A phenylalanine on a β-strand marks the site, with aliphatic side chains and charged groups close around it. It belongs to the target, a SHOCT domain-containing protein from Oscillospiraceae, paired here with a 63-residue minibinder. All structures and effects on binding are a prediction model's judgments of the interface, not measurements.

Target sequence: MYYANKAQFDKKAKKILKIALRYGVIKSEDEVNVILCSNVFSDTNNCALCTDNAVILGRRKVGVLFFADIYDLSTITSIAYQKCDLSIVLGGGETVKIGIAADPAHYTDFISYVLAKIKPQGVASPSVSVADEIRKFKELLDLGAITEDEYNAKKKDLLGL

Starting binder: NPPPPYRAVAVTDKKGRRYYLEYDPDEEEEFDEEEIDERLADLPPEVRRAAKAMIREYRRRRQ

A model of the two together, with the target as the first chain:
């Protein structure tokens, strides 16, 4: 599903796609399945894109700079919005927020798409005991008892990825 | 098609987070230096420095 509102909003999405292509975050524009774009021309002219593997946040600053933040779907535990603020919660409990002035129906479609990719069978909300085990393995990494590769592999197993 | 002007950088902060910056030659905004500092204040110092350098270079070439 692909939301293209107006030429000026399509232009912002194209700029974020260009950055994502240039730095190898995506291999083609066809990887982008859904876009949430701002429908107003203001300082909150941000966008969000979802591929099979990631959510990409496009931010404009000072009118002339565009930033791309990339979040692997495997790191996202929940997604929601309030008014025009999209919120993504990551596996460590960190929340990422972005302001996107979009219609509630477009927010609902984007969020529903992302939630469907975060499958309940493989990505249940971490229980307290799963979160405790991840913290224990992080402590082992910090102590040098295990490598980062071992930590990441165990973390993936514990989260059902 | 003319070749695109590549005014892009990838910057990594001290915590390892990567920022992919691109300037938009089609956009024109008139922010003074105080306003630019406020709008970039939430960025790590390395990223903020790179962003300000891009803005400064863009404004120079526009003249």
């Amino acid at each position: 599903m692909y939301y293209a509102n107006k030429a000026q909003f399509d232009k912002k999405a194209k700029k974020i796609l260009k950055i994502a292509l240039r730095y190898g975050v995506i291999k083609s524009e066809d990887e982008v399945n859904v876009i949430l774009c701002s429908n107003v021309f203001s300082d909150t002219n941000n966008c969000a894109l979802c591929t099979d593997n990631a959510v990409i946040l496009g931010r404009r600053k000072v009118g002339v700079l565009f930033f791309a933040d990339i979040y692997d779907l495997s790191t996202i535990t929940s997604i929601a919005y309030q008014k025009c603020d999209l919120s993504i919660v990551l596996g460590g409990g960190e929340t990422v927020k972005i302001g996107i002035a979009a219609d509630p129906a477009h927010y609902t479609d984007f969020i529903s798409y992302v939630l469907a990719k975060i499958k309940p069978q493989g990505v249940a909300s971490p229980s307290v005991s799963v979160a405790d085990e991840i913290r224990k393995f992080k402590e082992l990494l910090d102590l040098g008892a295990i490598t980062e590769d071992e930590y990441n592999a165990k973390k993936k197993d514990l989260l059902g990825l | 098609n003319p070749p695109p002007p590549y005014r892009a950088v990838a910057v990594t902060d001290k915590k390892g987070r990567r920022y992919y910056l691109e300037y938009d030659p089609d956009e024109e905004e008139e922010f003074d230096e105080e306003e630019i500092d406020e709008r970039l204040a939430d960025l790590p110092p390395e990223v903020r420095r790179a962003a300000k350098a891009m803005i400064r270079e863009y404004r120079r070439r526009r003249q």

Every mutation is in the binder, and each mutant is compared with its parent, the best design so far.

## Mutant 1: strand positions

A8V+A10M+Y20L+E22D is computed to be unfavorable. Two alanines in the first strand grow larger, while the second strand loses an aromatic ring and has an acidic side chain shortened. The model places neither the starting design nor this mutant reliably on the target, so contacts cannot explain the difference.

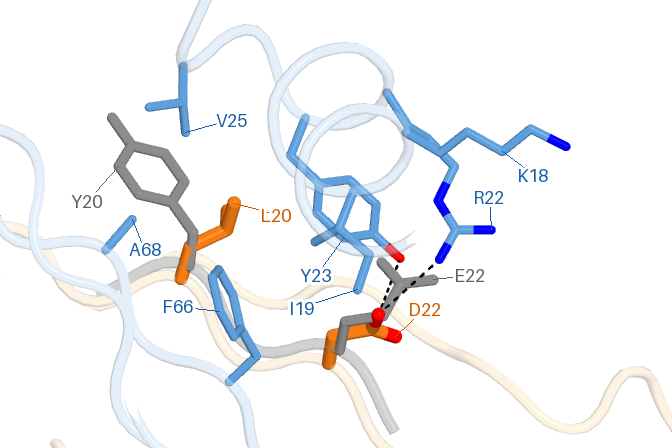
E22D and Y20L with target Ile19, Arg22 and Tyr23, showing old side chains in gray, new ones in orange and target residues in blue. Here and below, any dashes link polar atoms that lie close in one sampled model; a bond that most other predictions lack is treated as absent in the text.

## Mutant 2: lysine at 43

With L43K, predicted binding is essentially unchanged. A flexible, positively charged side chain replaces a hydrophobic one in a loop, and the binding geometry stays undefined. The parent is kept.

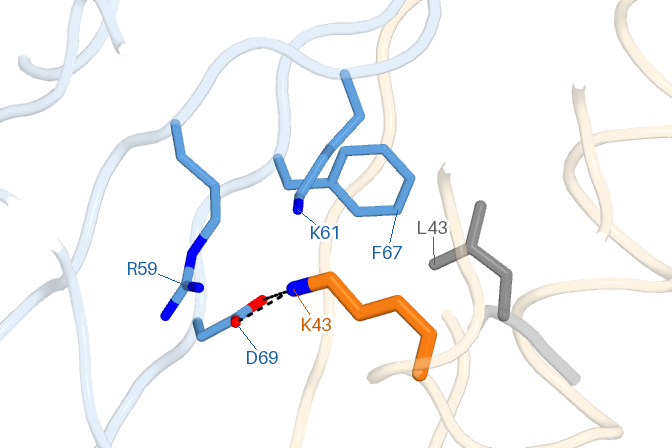
L43K with target Arg59, Lys61, Phe67 and Asp69.

## Mutant 3: tyrosines and charges

Y6F+Y23D+E27R+I55L probably reduces predicted binding. In the binder's loops, Tyr6 loses its hydroxyl and position 27 reverses charge. Its strand residue Tyr23 becomes acidic, and position 55 in the second helix changes branching. No dependable contacts emerge, and the parent stays.

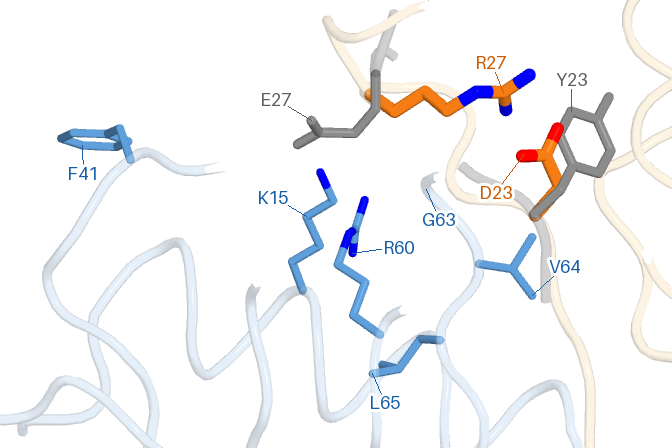
E27R and Y23D with target Lys15, Arg60, Val64 and Leu65.

## Mutant 4: added hydroxyls

R17S+L21Y+F31I+I55T is less likely to bind, by the model. Hydroxyl groups enter the second strand and second helix, and a loop loses its phenyl ring. With the docking still uncertain, the cause remains open.

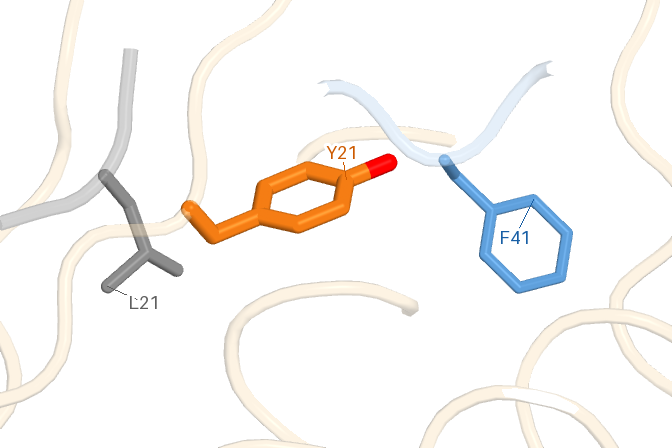
L21Y with target Phe41, the old binder superimposed on the new pose.

## Mutant 5: replacing glutamates

Predicted binding is reduced by V9M+E22R+E27L+E29D. The set lengthens a first-strand side chain, reverses a charge in the second strand and replaces two loop glutamates. The binder becomes less negative, but no trustworthy complex links that shift to the result.

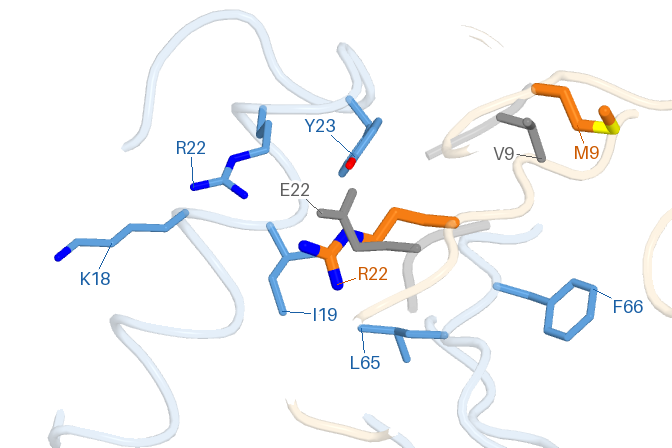
E22R and V9M with target Ile19, Arg22 and Tyr23.

## Mutant 6: added rings

A8Y+E29Y+R39N+A51W is computed to be unfavorable. Aromatic rings enter the first strand, a loop and the second helix, while the first helix loses a positive charge. Rings in place of alanines could crowd a small fold, though no reliable pose supports that inference.

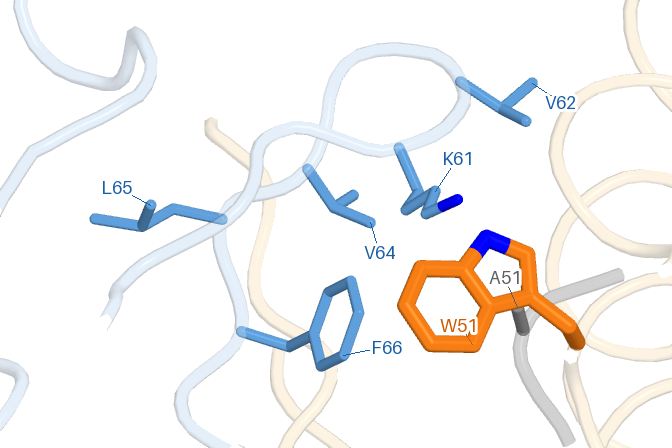
A51W with target Val62, Val64 and Leu65.

## Mutant 7: redistributing aromatics

By the model, V9W+Y20K+F31Y+M54L makes binding less likely. The first strand gains a bulky indole and the second trades a ring for a charge, alongside milder loop and helix changes. The interface is again unresolved.

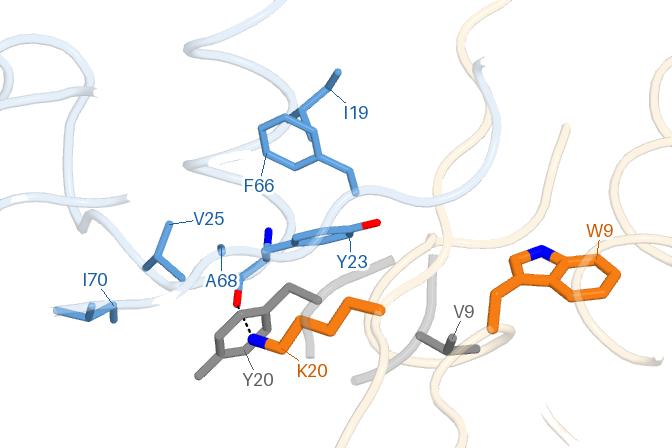
Y20K and V9W with target Ile19, Tyr23 and Ile70.

## Mutant 8: tyrosine at 39

R39Y reduces predicted binding. This single mutation shows that the starting design fares better with arginine than tyrosine at this first-helix position, although neither residue has an identifiable partner.

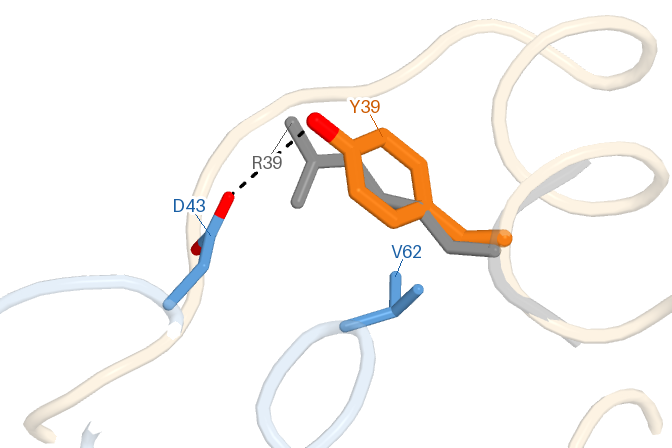
R39Y with target Asp43 and Val62.

## Mutant 9: smaller side chains

The computed effect of Y20S+Y23L+E29A+R39A is unfavorable. Two second-strand tyrosines shrink, and charged residues in a loop and the first helix are trimmed to alanine. The binder still has no settled position on the target.

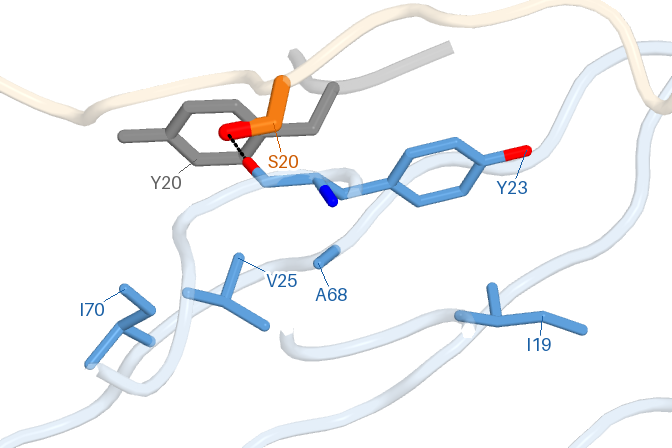
Y20S with target Ile19, Tyr23, Val25 and Ile70.

## Mutant 10: strand and loop polarity

A8S+V9F+Y20R+F31Q is less likely to bind, according to the model. Strand positions 8 and 20 and loop position 31 become more polar, while position 9 gains a ring. The four effects cannot be separated, and there are no firm contacts to consult.

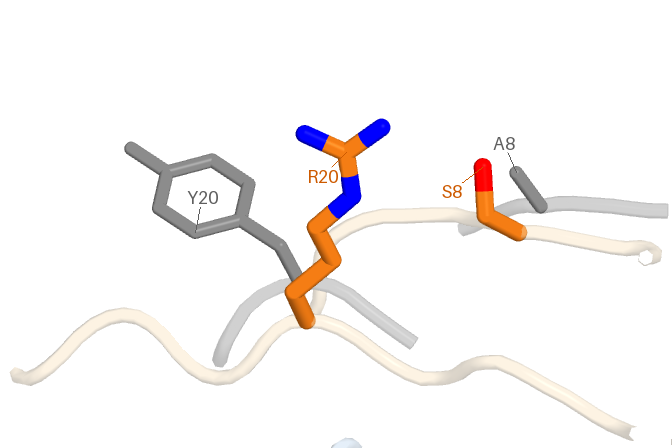
Y20R and A8S, with the old binder superimposed on the new pose and no target residue near enough to draw.

## Mutant 11: glutamines and phenylalanines

For Y6Q+E22F+L40Q+Y58F, predicted binding is reduced. Amides enter a loop and the first helix, and phenylalanines enter the second strand and second helix. Placement remains too uncertain to suggest a reason.

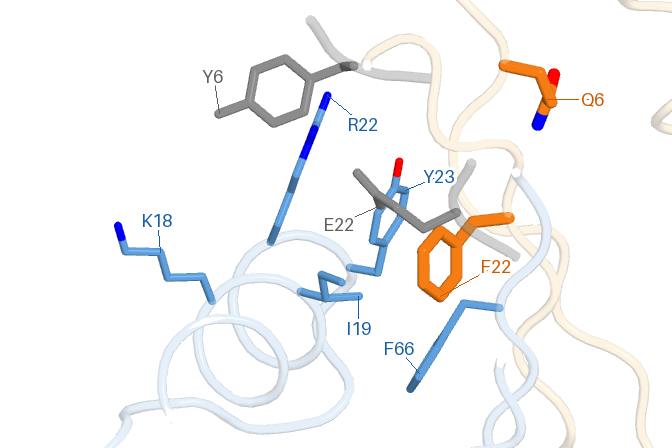
E22F and Y6Q with target Lys18, Ile19 and Arg22.

## Mutant 12: tyrosine at 43

L43Y greatly improves predicted binding, and this mutant becomes the parent. With Leu43 the binder has no definite placement, but with Tyr43 it docks in a defined way. The new loop residue packs against target Lys61, Phe67 and Asp69 and forms hydrogen bonds to target Arg59 and Asp69.

Tyrosine plausibly suits this mixed patch because its ring covers nonpolar surface while its hydroxyl can both donate and accept hydrogen bonds. Leucine offers only nonpolar surface, and the lysine of mutant 2 has neither a ring nor a side-chain acceptor.

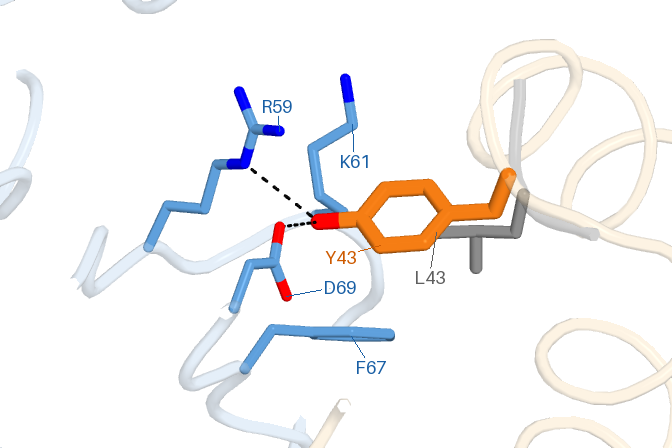
L43Y with target Arg59, Lys61, Phe67 and Asp69, the old binder superimposed on the new pose.

## Mutant 13: isoleucine at 21

L21I leaves predicted binding about the same. In the binder's second strand, Leu21 rests against target Phe67, and Ile21 keeps that contact while also reaching target Leu65. Elsewhere, binder Arg39, Met54 and Tyr58 lose their packing with target Val62, Leu65 and Val64, respectively. Gain and losses may cancel, and leucine is retained.

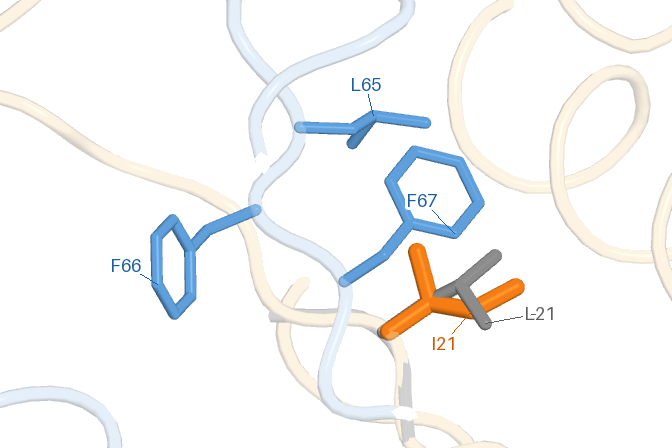
L21I with target Leu65, Phe66 and Phe67.

## Mutant 14: phenylalanine at 40

L40F is computed to be strongly unfavorable. Leu40, in the binder's first helix, nestles against target Lys61, Val62 and Phe67, whereas with Phe40 the model can no longer place the binder reliably. Both side chains are hydrophobic, so the likely problem is shape: a larger, rigid ring may not fit the space that leucine fills. Leu40 stays.

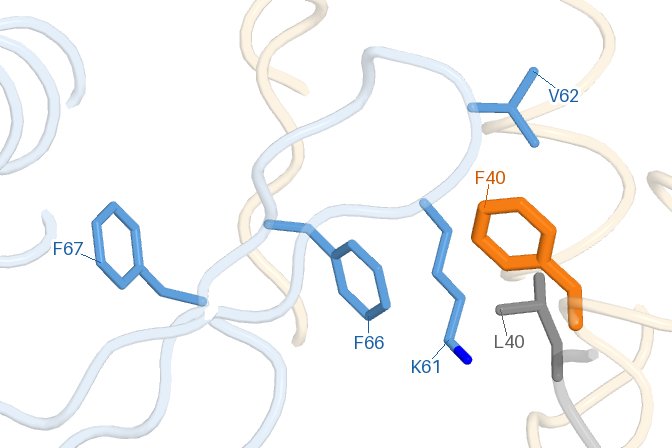
L40F with target Lys61, Val62 and Phe67.

## Mutant 15: strands and a loop charge

Predicted binding is improved by A8S+V9Q+Y20I+E27K, and all four mutations carry forward. In the binder's first strand, Ala8 and Val9 only graze target Tyr23. Ser8 now hydrogen-bonds to that residue through both side chain and backbone, and Gln9 does so through its backbone. In the second strand, Ile20 preserves the packing of Tyr20 against target Ile19, Tyr23 and Ile70 and its backbone pairing with target Ala68, but no longer reaches target Val25.

Several polar contacts disappear. Loop residue Glu27 has a salt bridge to target Arg60 and a hydrogen bond to target Asn45, while Lys27 keeps only the packing against Arg60. Binder Arg18 loses its salt bridge to target Asp72, and binder Asp24 its packing against target Arg60. Closer engagement of target Tyr23 may outweigh these losses, but no single mutation can take the credit. A8S also occurs in mutant 10, with different companions, a different parent and the opposite outcome.

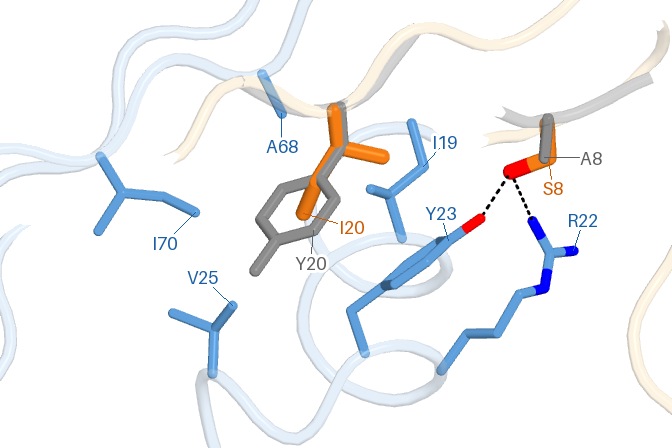
Y20I and A8S with target Ile19, Tyr23, Ala68 and Ile70.

## Mutant 16: glutamine at 39

After R39Q, predicted binding is effectively unchanged. Like Arg39, the glutamine in the binder's first helix touches target Val62, and it adds hydrogen bonds to target Lys61 and the Val62 backbone. Binder Tyr23, Asp24 and Pro25 gain contacts with target Leu65, Arg60 and Val64, respectively. However, binder Asp42 loses its salt bridge to target Lys61, and binder Met54 and Ile55 lose packing with target Leu65 and Val62. The exchange appears even, so Arg39 is kept.

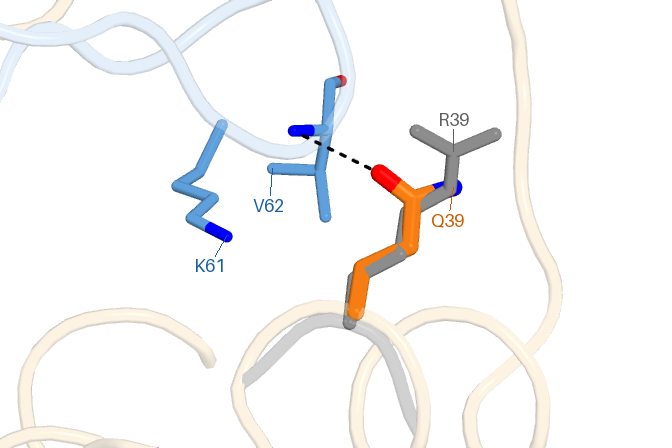
R39Q with target Lys61 and Val62.

## What the target asks of a binder

The best design is mutant 15, which carries A8S+V9Q+Y20I+E27K+L43Y and is far more likely to bind than the starting design, by the model.

Final binder: NPPPPYRSQAVTDKKGRRYILEYDPDKEEEFDEEEIDERLADYPPEVRRAAKAMIREYRRRRQ

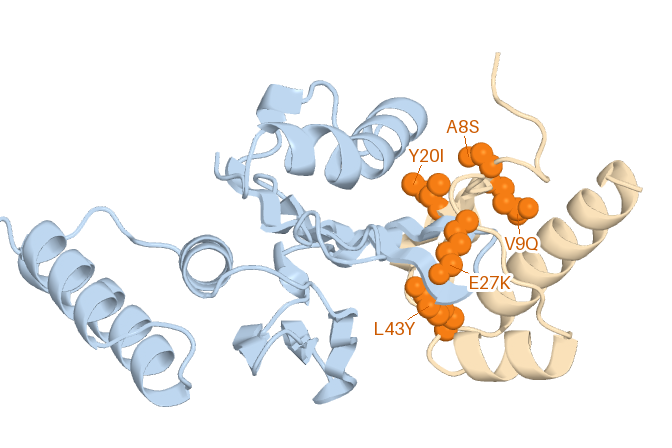
The final complex, with the target in pale blue, the binder in pale orange and side chains that differ from the start as orange spheres.

The predictions most clearly favor tyrosine at binder position 43, its ring against target Phe67 and its hydroxyl within reach of target Arg59 and Asp69. Beside it they favor leucine at 40 and accept leucine or isoleucine at 21. Binder Phe31, Ile36, Val47, Met54 and Ile55 extend the nonpolar cover over target Val62, Leu65 and Phe67.

The modelled interface also rests on strand pairing, with the backbones of binder residues 18, 20, 22 and 24 bonded to those of target Ile70, Ala68, Phe66 and Val64. Binder Ser8, Gln9 and Ile20, gathered around target Tyr23, are favored as a set with Lys27. Complementary charges line the edges, although none is tested alone: binder Glu22, Asp24, Asp26 and Asp42 meet target arginines and lysines, while binder Lys15 and Arg17 meet target Glu94.

The predictions argue against phenylalanine at 40 and against leucine or lysine in place of Tyr43. At 39, arginine and glutamine serve about equally, while tyrosine is disfavored in the starting design. New contacts that come at the expense of existing ones need not improve predicted binding.